# Binding a strand edge on a DUF2844 protein

An exposed β-strand offers backbone hydrogen bonds that water can also satisfy. A binder must pair with that edge while accommodating the acidic, basic and nonpolar side chains around it. Here the target is a DUF2844 domain-containing protein from Hyphomicrobiales, and the binder is an 87-residue minibinder. All structures and outcomes below are computed predictions that no experiment has verified.

Target sequence: MGRLAAASMGWVLLAAGVAPLPARAQSPDPVRALSSLAPEIMFVRATGTWTTGEREGTSRIVLLRSGSPDGAQRLFVQWLNRPDAASGRPAIAATEEIPEVFDWRVGIEDYRVEPEANGARVVIDGRIIGTGRSRRYVLAIGPPGEVSFSALR

Starting binder: GTLIMRVHIPLDEDVELFATSMMVEPEDGSEPPIHVRAQVEIEPDGVTIRVFVRRGNGTPVEVTFRAKTDRTEEAVDLELEVEVPDQ

Modelled complex:
């Protein structure tokens, strides 16, 4: 006399019944985006707005630890397009390193952002790594790809 | 090909070193952008300009220029002709 094994037939349906989770409900959230942030980043700071032709957006600076034993730093400027209405996400329009920060061993201690009509001016109080000499720098940020960096006496 | 880079170099009393970058995007987007960076050392009788040019993420090429300046001026404007490397 056979026993009832209806539960074992349910296991076959389980394998066939695996459905993906609703993509919208499981879309990345802000906490997951934050968790993906590289730990080498020391800060990210919005600086200004830009317009060129019919394109527009914002700029920001990003400071990173270089991983070198002397604690040298690397500084980047990023430009973001205004979020597309269809996607709602900003896109990176350009990224430029300020290589003099690493090459001149600039340790950034403080900064002030002065927004401008089409860009920003960032006044940086730095200290040269190794010697400890204080120095002031000015980073001028323009439209995408346009930056200048001055070392003052 | 070649590119003309126009550089405005401040000569005021407090600037010792100056660097500037620009990016030139092709109109149709068929080629990567050209990135140009100039590093300027300001001396009493002139400026030394190291220019780095790359296409996209390619290896930059370097060229050096030297120009005589009069420190009584507030700034100097230079036109620099640089070769753009192939990718």
């Amino acid at each position: 006399m056979g026993r009832l094994a209806a539960a074992s037939m349910g296991w076959v349906l389980l394998a066939a019944g695996v459905a993906p989770l609703p993509a919208r409900a499981q879309s990345p959230d802000p906490v997951r985006a934050l968790s993906s942030l590289a730990p080498e980043i020391m800060f990210v700071r919005a600086t200004g707005t830009w317009t060129t032709g019919e394109r527009e957006g914002t700029s920001r600076i990003v400071l990173l630890r270089s991983g070198s034993p002397d604690g040298a730093q690397r500084l980047f400027v990023q430009w973001l397009n205004r979020p597309d209405a269809a996607s709602g996400r900003p896109a990176i329009a350009a990224t430029e390193e300020i290589p003099e920060v690493f090459d001149w061993r600039v340790g950034i201690e403080d900064y002030r952002v002065e927004p401008e009509a089409n860009g920003a001016r960032v006044v940086i109080d730095g200290r040269i790594i190794g010697t400890g000499r204080s120095r002031r720098y000015v980073l001028a940020i323009g439209p995408p790809g346009e930056v200048s960096f001055s070392a003052l006496r | 090909g070649t590119l003309i880079m126009r550089v405005h170099i401040p000569l005021d009393e407090d600037v010792e070193l100056f660097a500037t970058s620009m990016m030139v995007e092709p109109e149709d987007g068929s080629e990567p952008p050209i990135h140009v960076r100039a590093q300027v050392e300001i001396e009493p009788d002139g400026v030394t300009i190291r220019v780095f040019v790359r296409r996209g993420n390619g290896t930059p090429v370097e060229v050096t220029f030297r120009a005589k300046t009069d420190r009584t001026e507030e700034a100097v404007d230079l036109e620099l002709e640089v070769e753009v490397p192939d990718q």

In the starting model, binder strand 2 pairs with target V147, F149 and A151, while binder strand 3 faces target E96, P99 and E100. Each round mutates the working design, the best binder so far, and is judged against it.

## The paired strand and its flanks

Q: Characterise the binding outcome of F18Y/R37M.

A: Predicted binding is greatly impaired. Binder F18, in strand 2, lies against target S148, while R37, in strand 3, rests on target P99 and forms a salt bridge with E100. The variant has no reliable pose. Methionine cannot supply that bridge, but tyrosine's added hydroxyl could also be responsible.

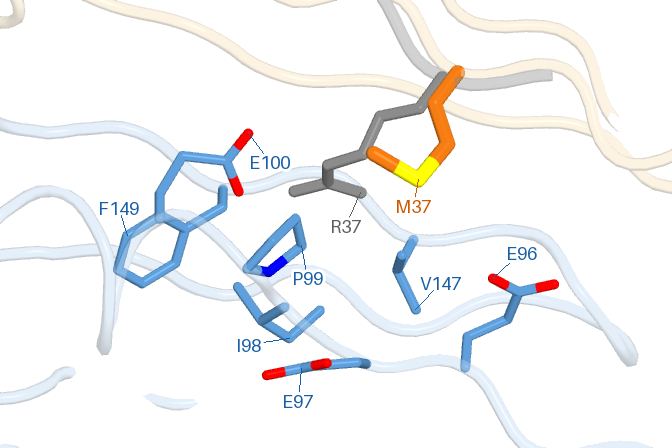
R37M laid onto the earlier pose near target P99 and E100, with the old side chain gray, the new one orange and target residues blue. These views use one predicted model apiece and draw its polar contacts as dashes; only those that persist from model to model count as bonds in the text.

Q: Rate M23R as a modification to binding.

A: Very harmful, most likely. Binder M23, in strand 2, touches target A94, P144 and G145. With arginine, the model finds no convincing placement. This small, uncharged patch may suit a charged side chain poorly.

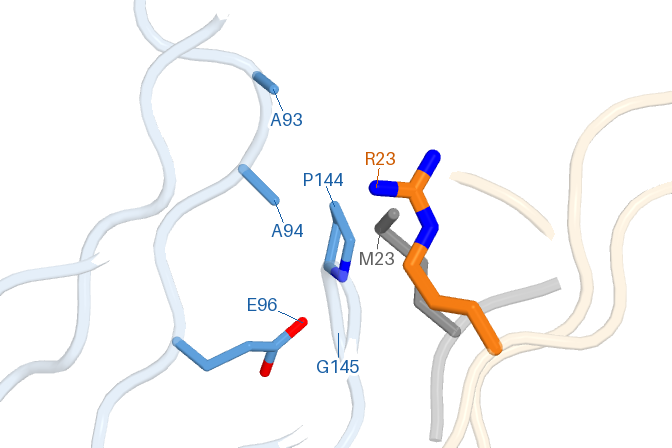
M23R beside target A94, P144 and G145.

Q: Give me a call on D14E/E16Q: keep, cut, or indifferent?

A: Cut; predicted binding worsens sharply. Binder loop residue D14 holds target R153 through a backbone hydrogen bond and a salt bridge. E16, in strand 2, bridges to target R135, leans on R153 and pairs with A151's backbone. The variant's pose is uncertain. Lengthening one acid or neutralising the other could upset these charge pairs.

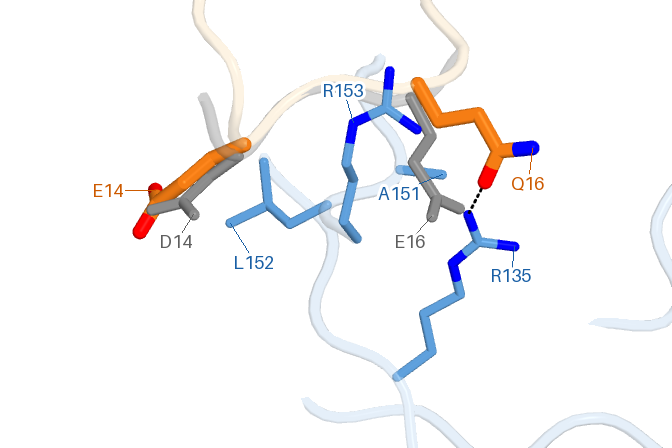
D14E/E16Q near target R135, A151 and R153.

Q: What is the binding outcome of F18Y/E25L?

A: Binding is expected to be much weaker. Binder F18 normally meets target S148, and loop residue E25 forms a salt bridge with target R55, which leucine cannot do. No dependable pose emerges. Both losing variants containing F18Y also remove a salt bridge, so tyrosine's own effect remains unknown.

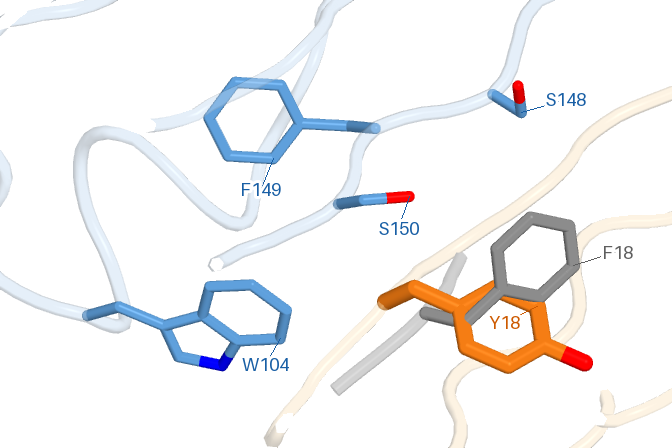
F18Y near target S148, F149 and S150.

Q: How does T20S rate?

A: Very harmful to binding, most likely. Binder T20, in strand 2, hydrogen-bonds to target V147's backbone and sits against S148. Serine retains the hydroxyl, yet the complex cannot be placed with confidence. Threonine's branched side chain favors strand geometry, so the missing methyl may matter for shape as well as packing.

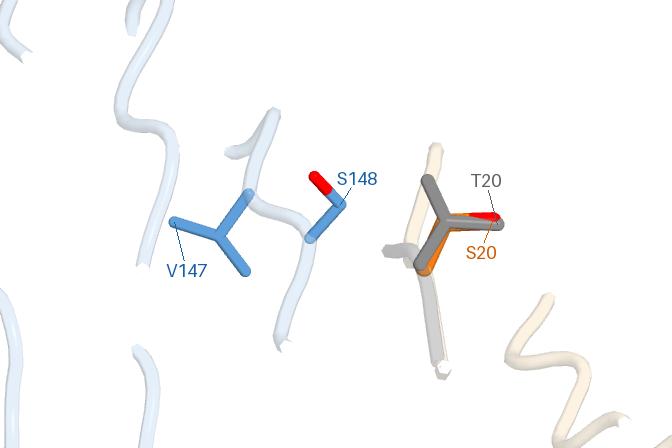
T20S beside target V147 and S148.

Q: Keep, cut, or indifferent on A19F/Q39R?

A: Cut; modelled binding falls steeply. Binder A19, in strand 2, pairs with target F149's backbone and touches E100. Q39, in strand 3, lies against that glutamate and hydrogen-bonds to it. The variant has no trustworthy pose. Arginine might complement E100, but two larger side chains could crowd this spot. The working design remains the starting binder.

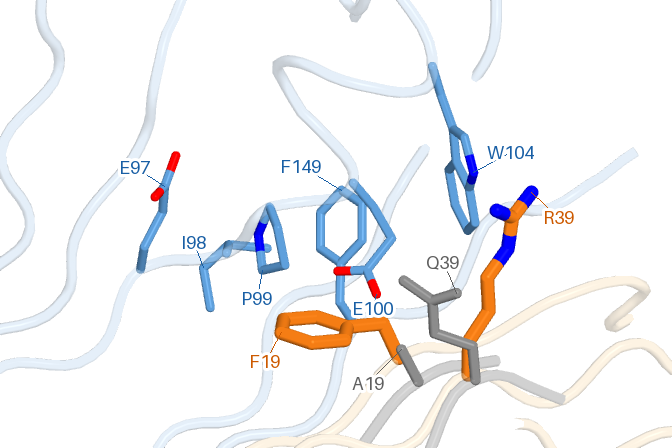
A19F/Q39R laid onto the earlier pose near target E100, W104 and F149.

## Around target W104 and S148

Q: Characterise the binding outcome of L17Y.

A: Predicted binding improves, and L17Y enters the working design. Binder L17, in strand 2, contacts target W104 and A151. Tyrosine keeps the W104 contact and the backbone bond to A151, and adds packing and a hydrogen bond with target E100. A ring tipped with a hydroxyl plausibly suits this aromatic and acidic corner.

The pose shifts too. Binder S21 gains a hydrogen bond to target E96, while binder A19 leaves target E100 and binder M23 leaves target A94 and P144.

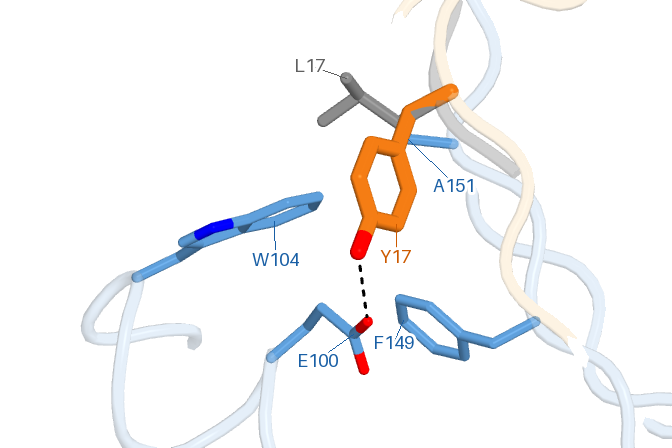
L17Y near target E100, W104, F149 and A151, with the old binder laid onto the new pose.

Q: Rate M5L/T20S as a modification to binding.

A: Harmful, most likely. Binder M5, in strand 1, only grazes target A5, and leucine makes no lasting contact. S20 hydrogen-bonds to target S148, without threonine's packing there or its bond to V147. The binder shifts, moving its F18 from target S148 to S150 and its E16 against target R135. The earlier T20S result makes serine a suspect, though M5L may contribute.

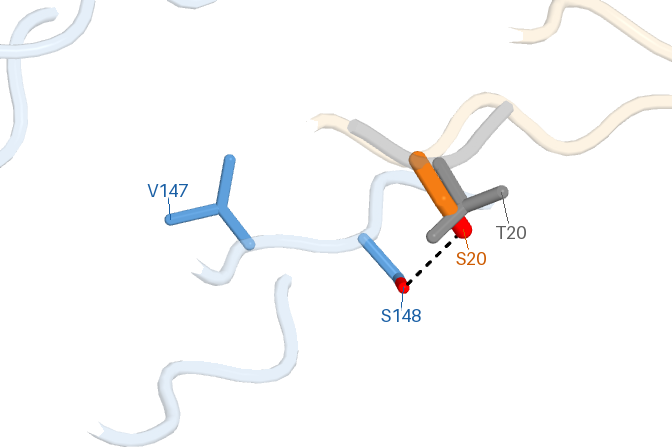
T20S beside target V147 and S148.

Q: What is your call on Y17R/H35Y?

A: Cut; predicted binding worsens. Binder R17 still touches target W104 and pairs with A151, but loses tyrosine's contacts with E100 and brings positive charge close to R135. In binder strand 3, H35 hydrogen-bonds to target E96, whereas Y35 merely brushes it. The shifted pose brings binder A19 and Q39 into contact with target E100 but breaks binder S21's bond to E96. Repulsion and lost hydrogen bonds could both contribute.

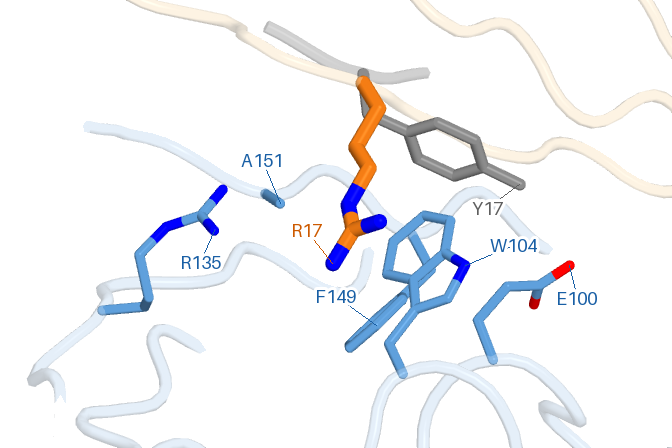
Y17R near target E100, W104 and R135.

Q: Characterise the binding outcome of R6P/V7A.

A: Modelled binding is impaired. Neither position, both in binder strand 1, touches the target consistently before or after. Yet the pose moves: binder V15 leaves target L152, binder S21 loses target E96, and binder I42 gains a backbone hydrogen bond to target R153. Proline lacks an amide hydrogen and alanine is a weaker strand former than valine, so a disturbed binder sheet is a possible cause.

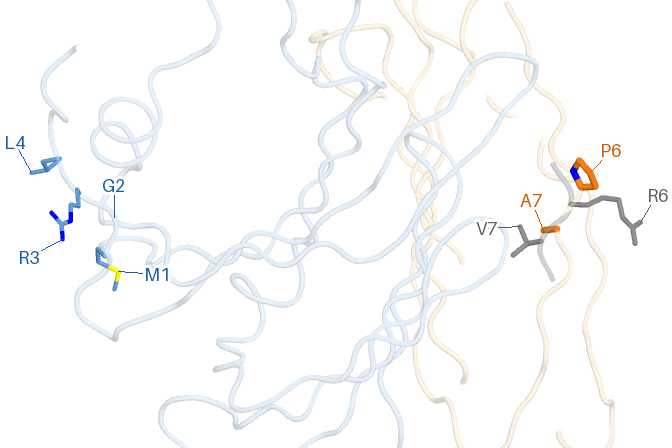
R6P/V7A with target M1, G2, R3 and L4.

Q: Rate T20S alone, now that the binder carries Y17.

A: Harmful, most likely. Binder S20 touches and hydrogen-bonds to target S148, giving up threonine's bond to V147. As the pose shifts, binder E16 gains a salt bridge with target R153, but binder S21 and H35 both lose their bonds to target E96. Threonine's branch may help hold the strand in position.

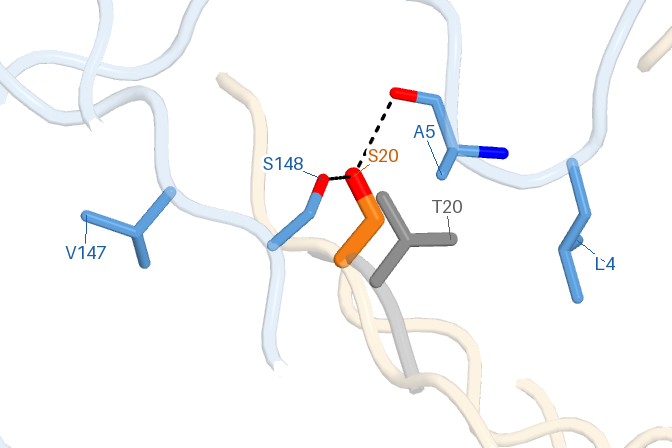
T20S with target V147, S148, L4 and A5.

Q: Keep, cut, or indifferent on R6E/Y17E?

A: Cut; predicted binding drops sharply. Binder R6 has no persistent target contact, whereas Y17 engages target E100 and W104. The variant yields no credible pose. Replacing the ring with an acid near E100 is the likelier cause, although R6E is not tested separately.

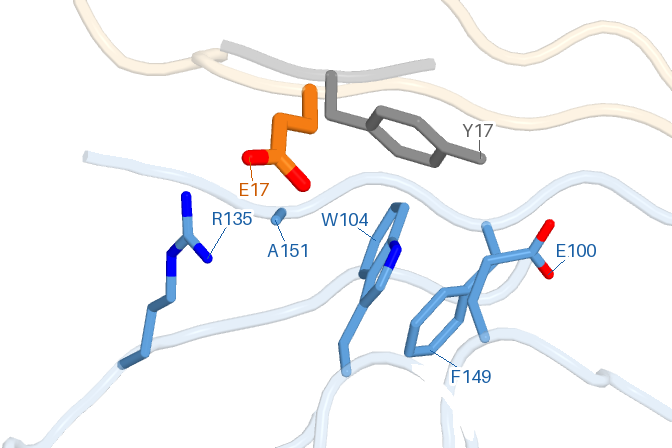
Y17E near target E100, W104 and F149.

## The rims of the interface

Q: What binding outcome follows from E16D/H35K?

A: Binding is predicted to improve, and both mutations join the working design. Binder D16 preserves glutamate's salt bridge with target R135, backbone bond to A151 and contact with R153. Binder K35 replaces histidine's hydrogen bond to target E96 with packing and a salt bridge. In the adjusted pose, binder Y17 reaches target F149, while binder S21 loses its bond to E96. The new charge pair may help, but the two mutations cannot be credited separately.

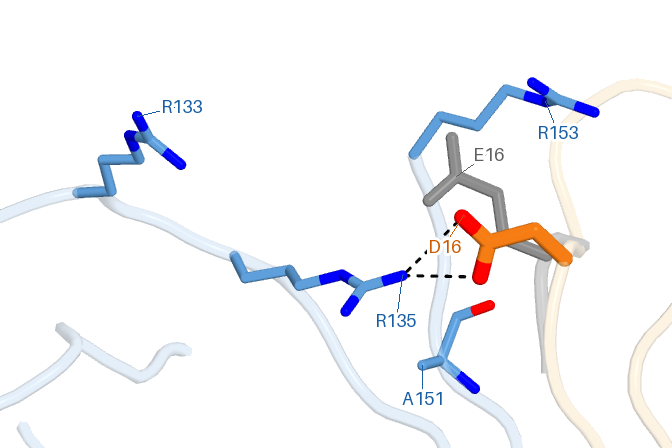
E16D near target R133, R135, A151 and R153.

Q: Rate E13D as a modification to binding.

A: Neutral, most likely, so the working design keeps E13. This binder loop residue has a backbone hydrogen bond to target R153, while aspartate makes no stable contact. That bond appears to contribute little.

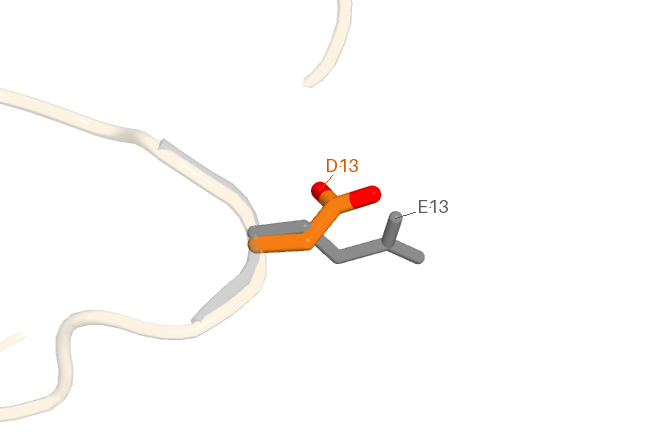
E13D, with no target residue close enough to be drawn.

Q: Give me a call on D16E/K35N.

A: Keep; predicted binding improves, and the working design takes both. Binder E16 retains aspartate's contacts, and its longer side chain forms salt bridges with both target R135 and R153. Binder N35 trades lysine's packing and salt bridge for a hydrogen bond to target E96, so positive charge seems unnecessary here.

With E16 restored, this binder differs from the L17Y design only by H35N. Asparagine is therefore favored over histidine, though their similar contacts do not explain why.

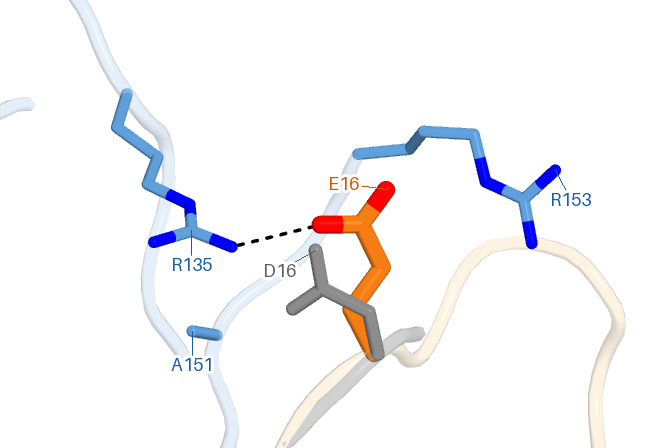
D16E near target R135, A151 and R153.

Q: Characterise the binding outcome of M23R in this background.

A: Predicted binding is greatly impaired, so M23 stays. Binder M23 now only skims target G145, and arginine lightly touches A94 and G145. Binder N35 loses its hydrogen bond to target E96, suggesting an indirect disturbance, but these small changes do not fully explain so large a loss.

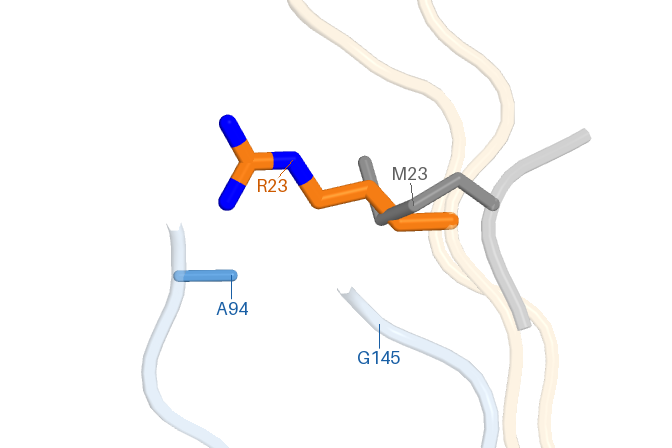
M23R beside target A94 and G145.

## What the site asks of a binder

The best design carries L17Y/H35N. It has a confidently modelled interface and is predicted to bind far better than the starting binder.

Final binder: GTLIMRVHIPLDEDVEYFATSMMVEPEDGSEPPINVRAQVEIEPDGVTIRVFVRRGNGTPVEVTFRAKTDRTEEAVDLELEVEVPDQ

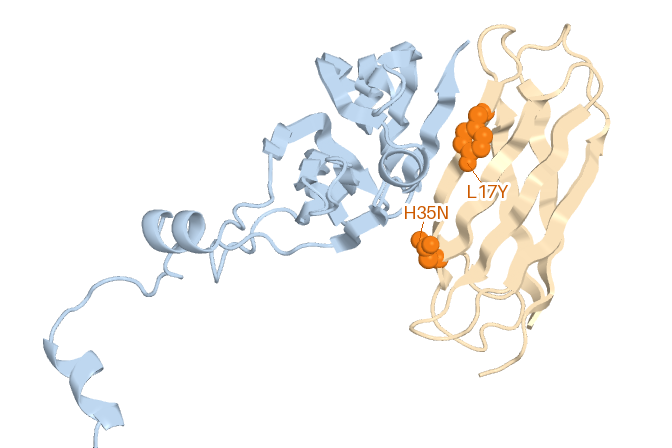
The final complex, with the target pale blue, the binder pale orange and side chains that differ from the start as orange spheres.

The predictions favor a binder strand whose positions 17, 19 and 21 pair with the backbone of target A151, F149 and V147. Tyrosine suits binder position 17, lying against target W104 and F149 and hydrogen-bonding to E100. Threonine is preferred at binder position 20, where it now packs against and hydrogen-bonds to target S148.

On the flanks, they favor an acid at binder position 16 facing target R135 and R153, and a hydrogen-bond donor at 35, preferably asparagine, facing target E96. The best design also retains binder D14 beside target R153, F18 on target S148, a small A19, and R37 bridging to target E100, though none is tested alone.

The clearest substitutions to avoid in the binder are serine at 20 and arginine at 23. Charged residues at 17, proline in strand 1, added bulk at 19 and 39, and removal of the starting salt bridges are also disfavored, but only on the evidence of paired mutations.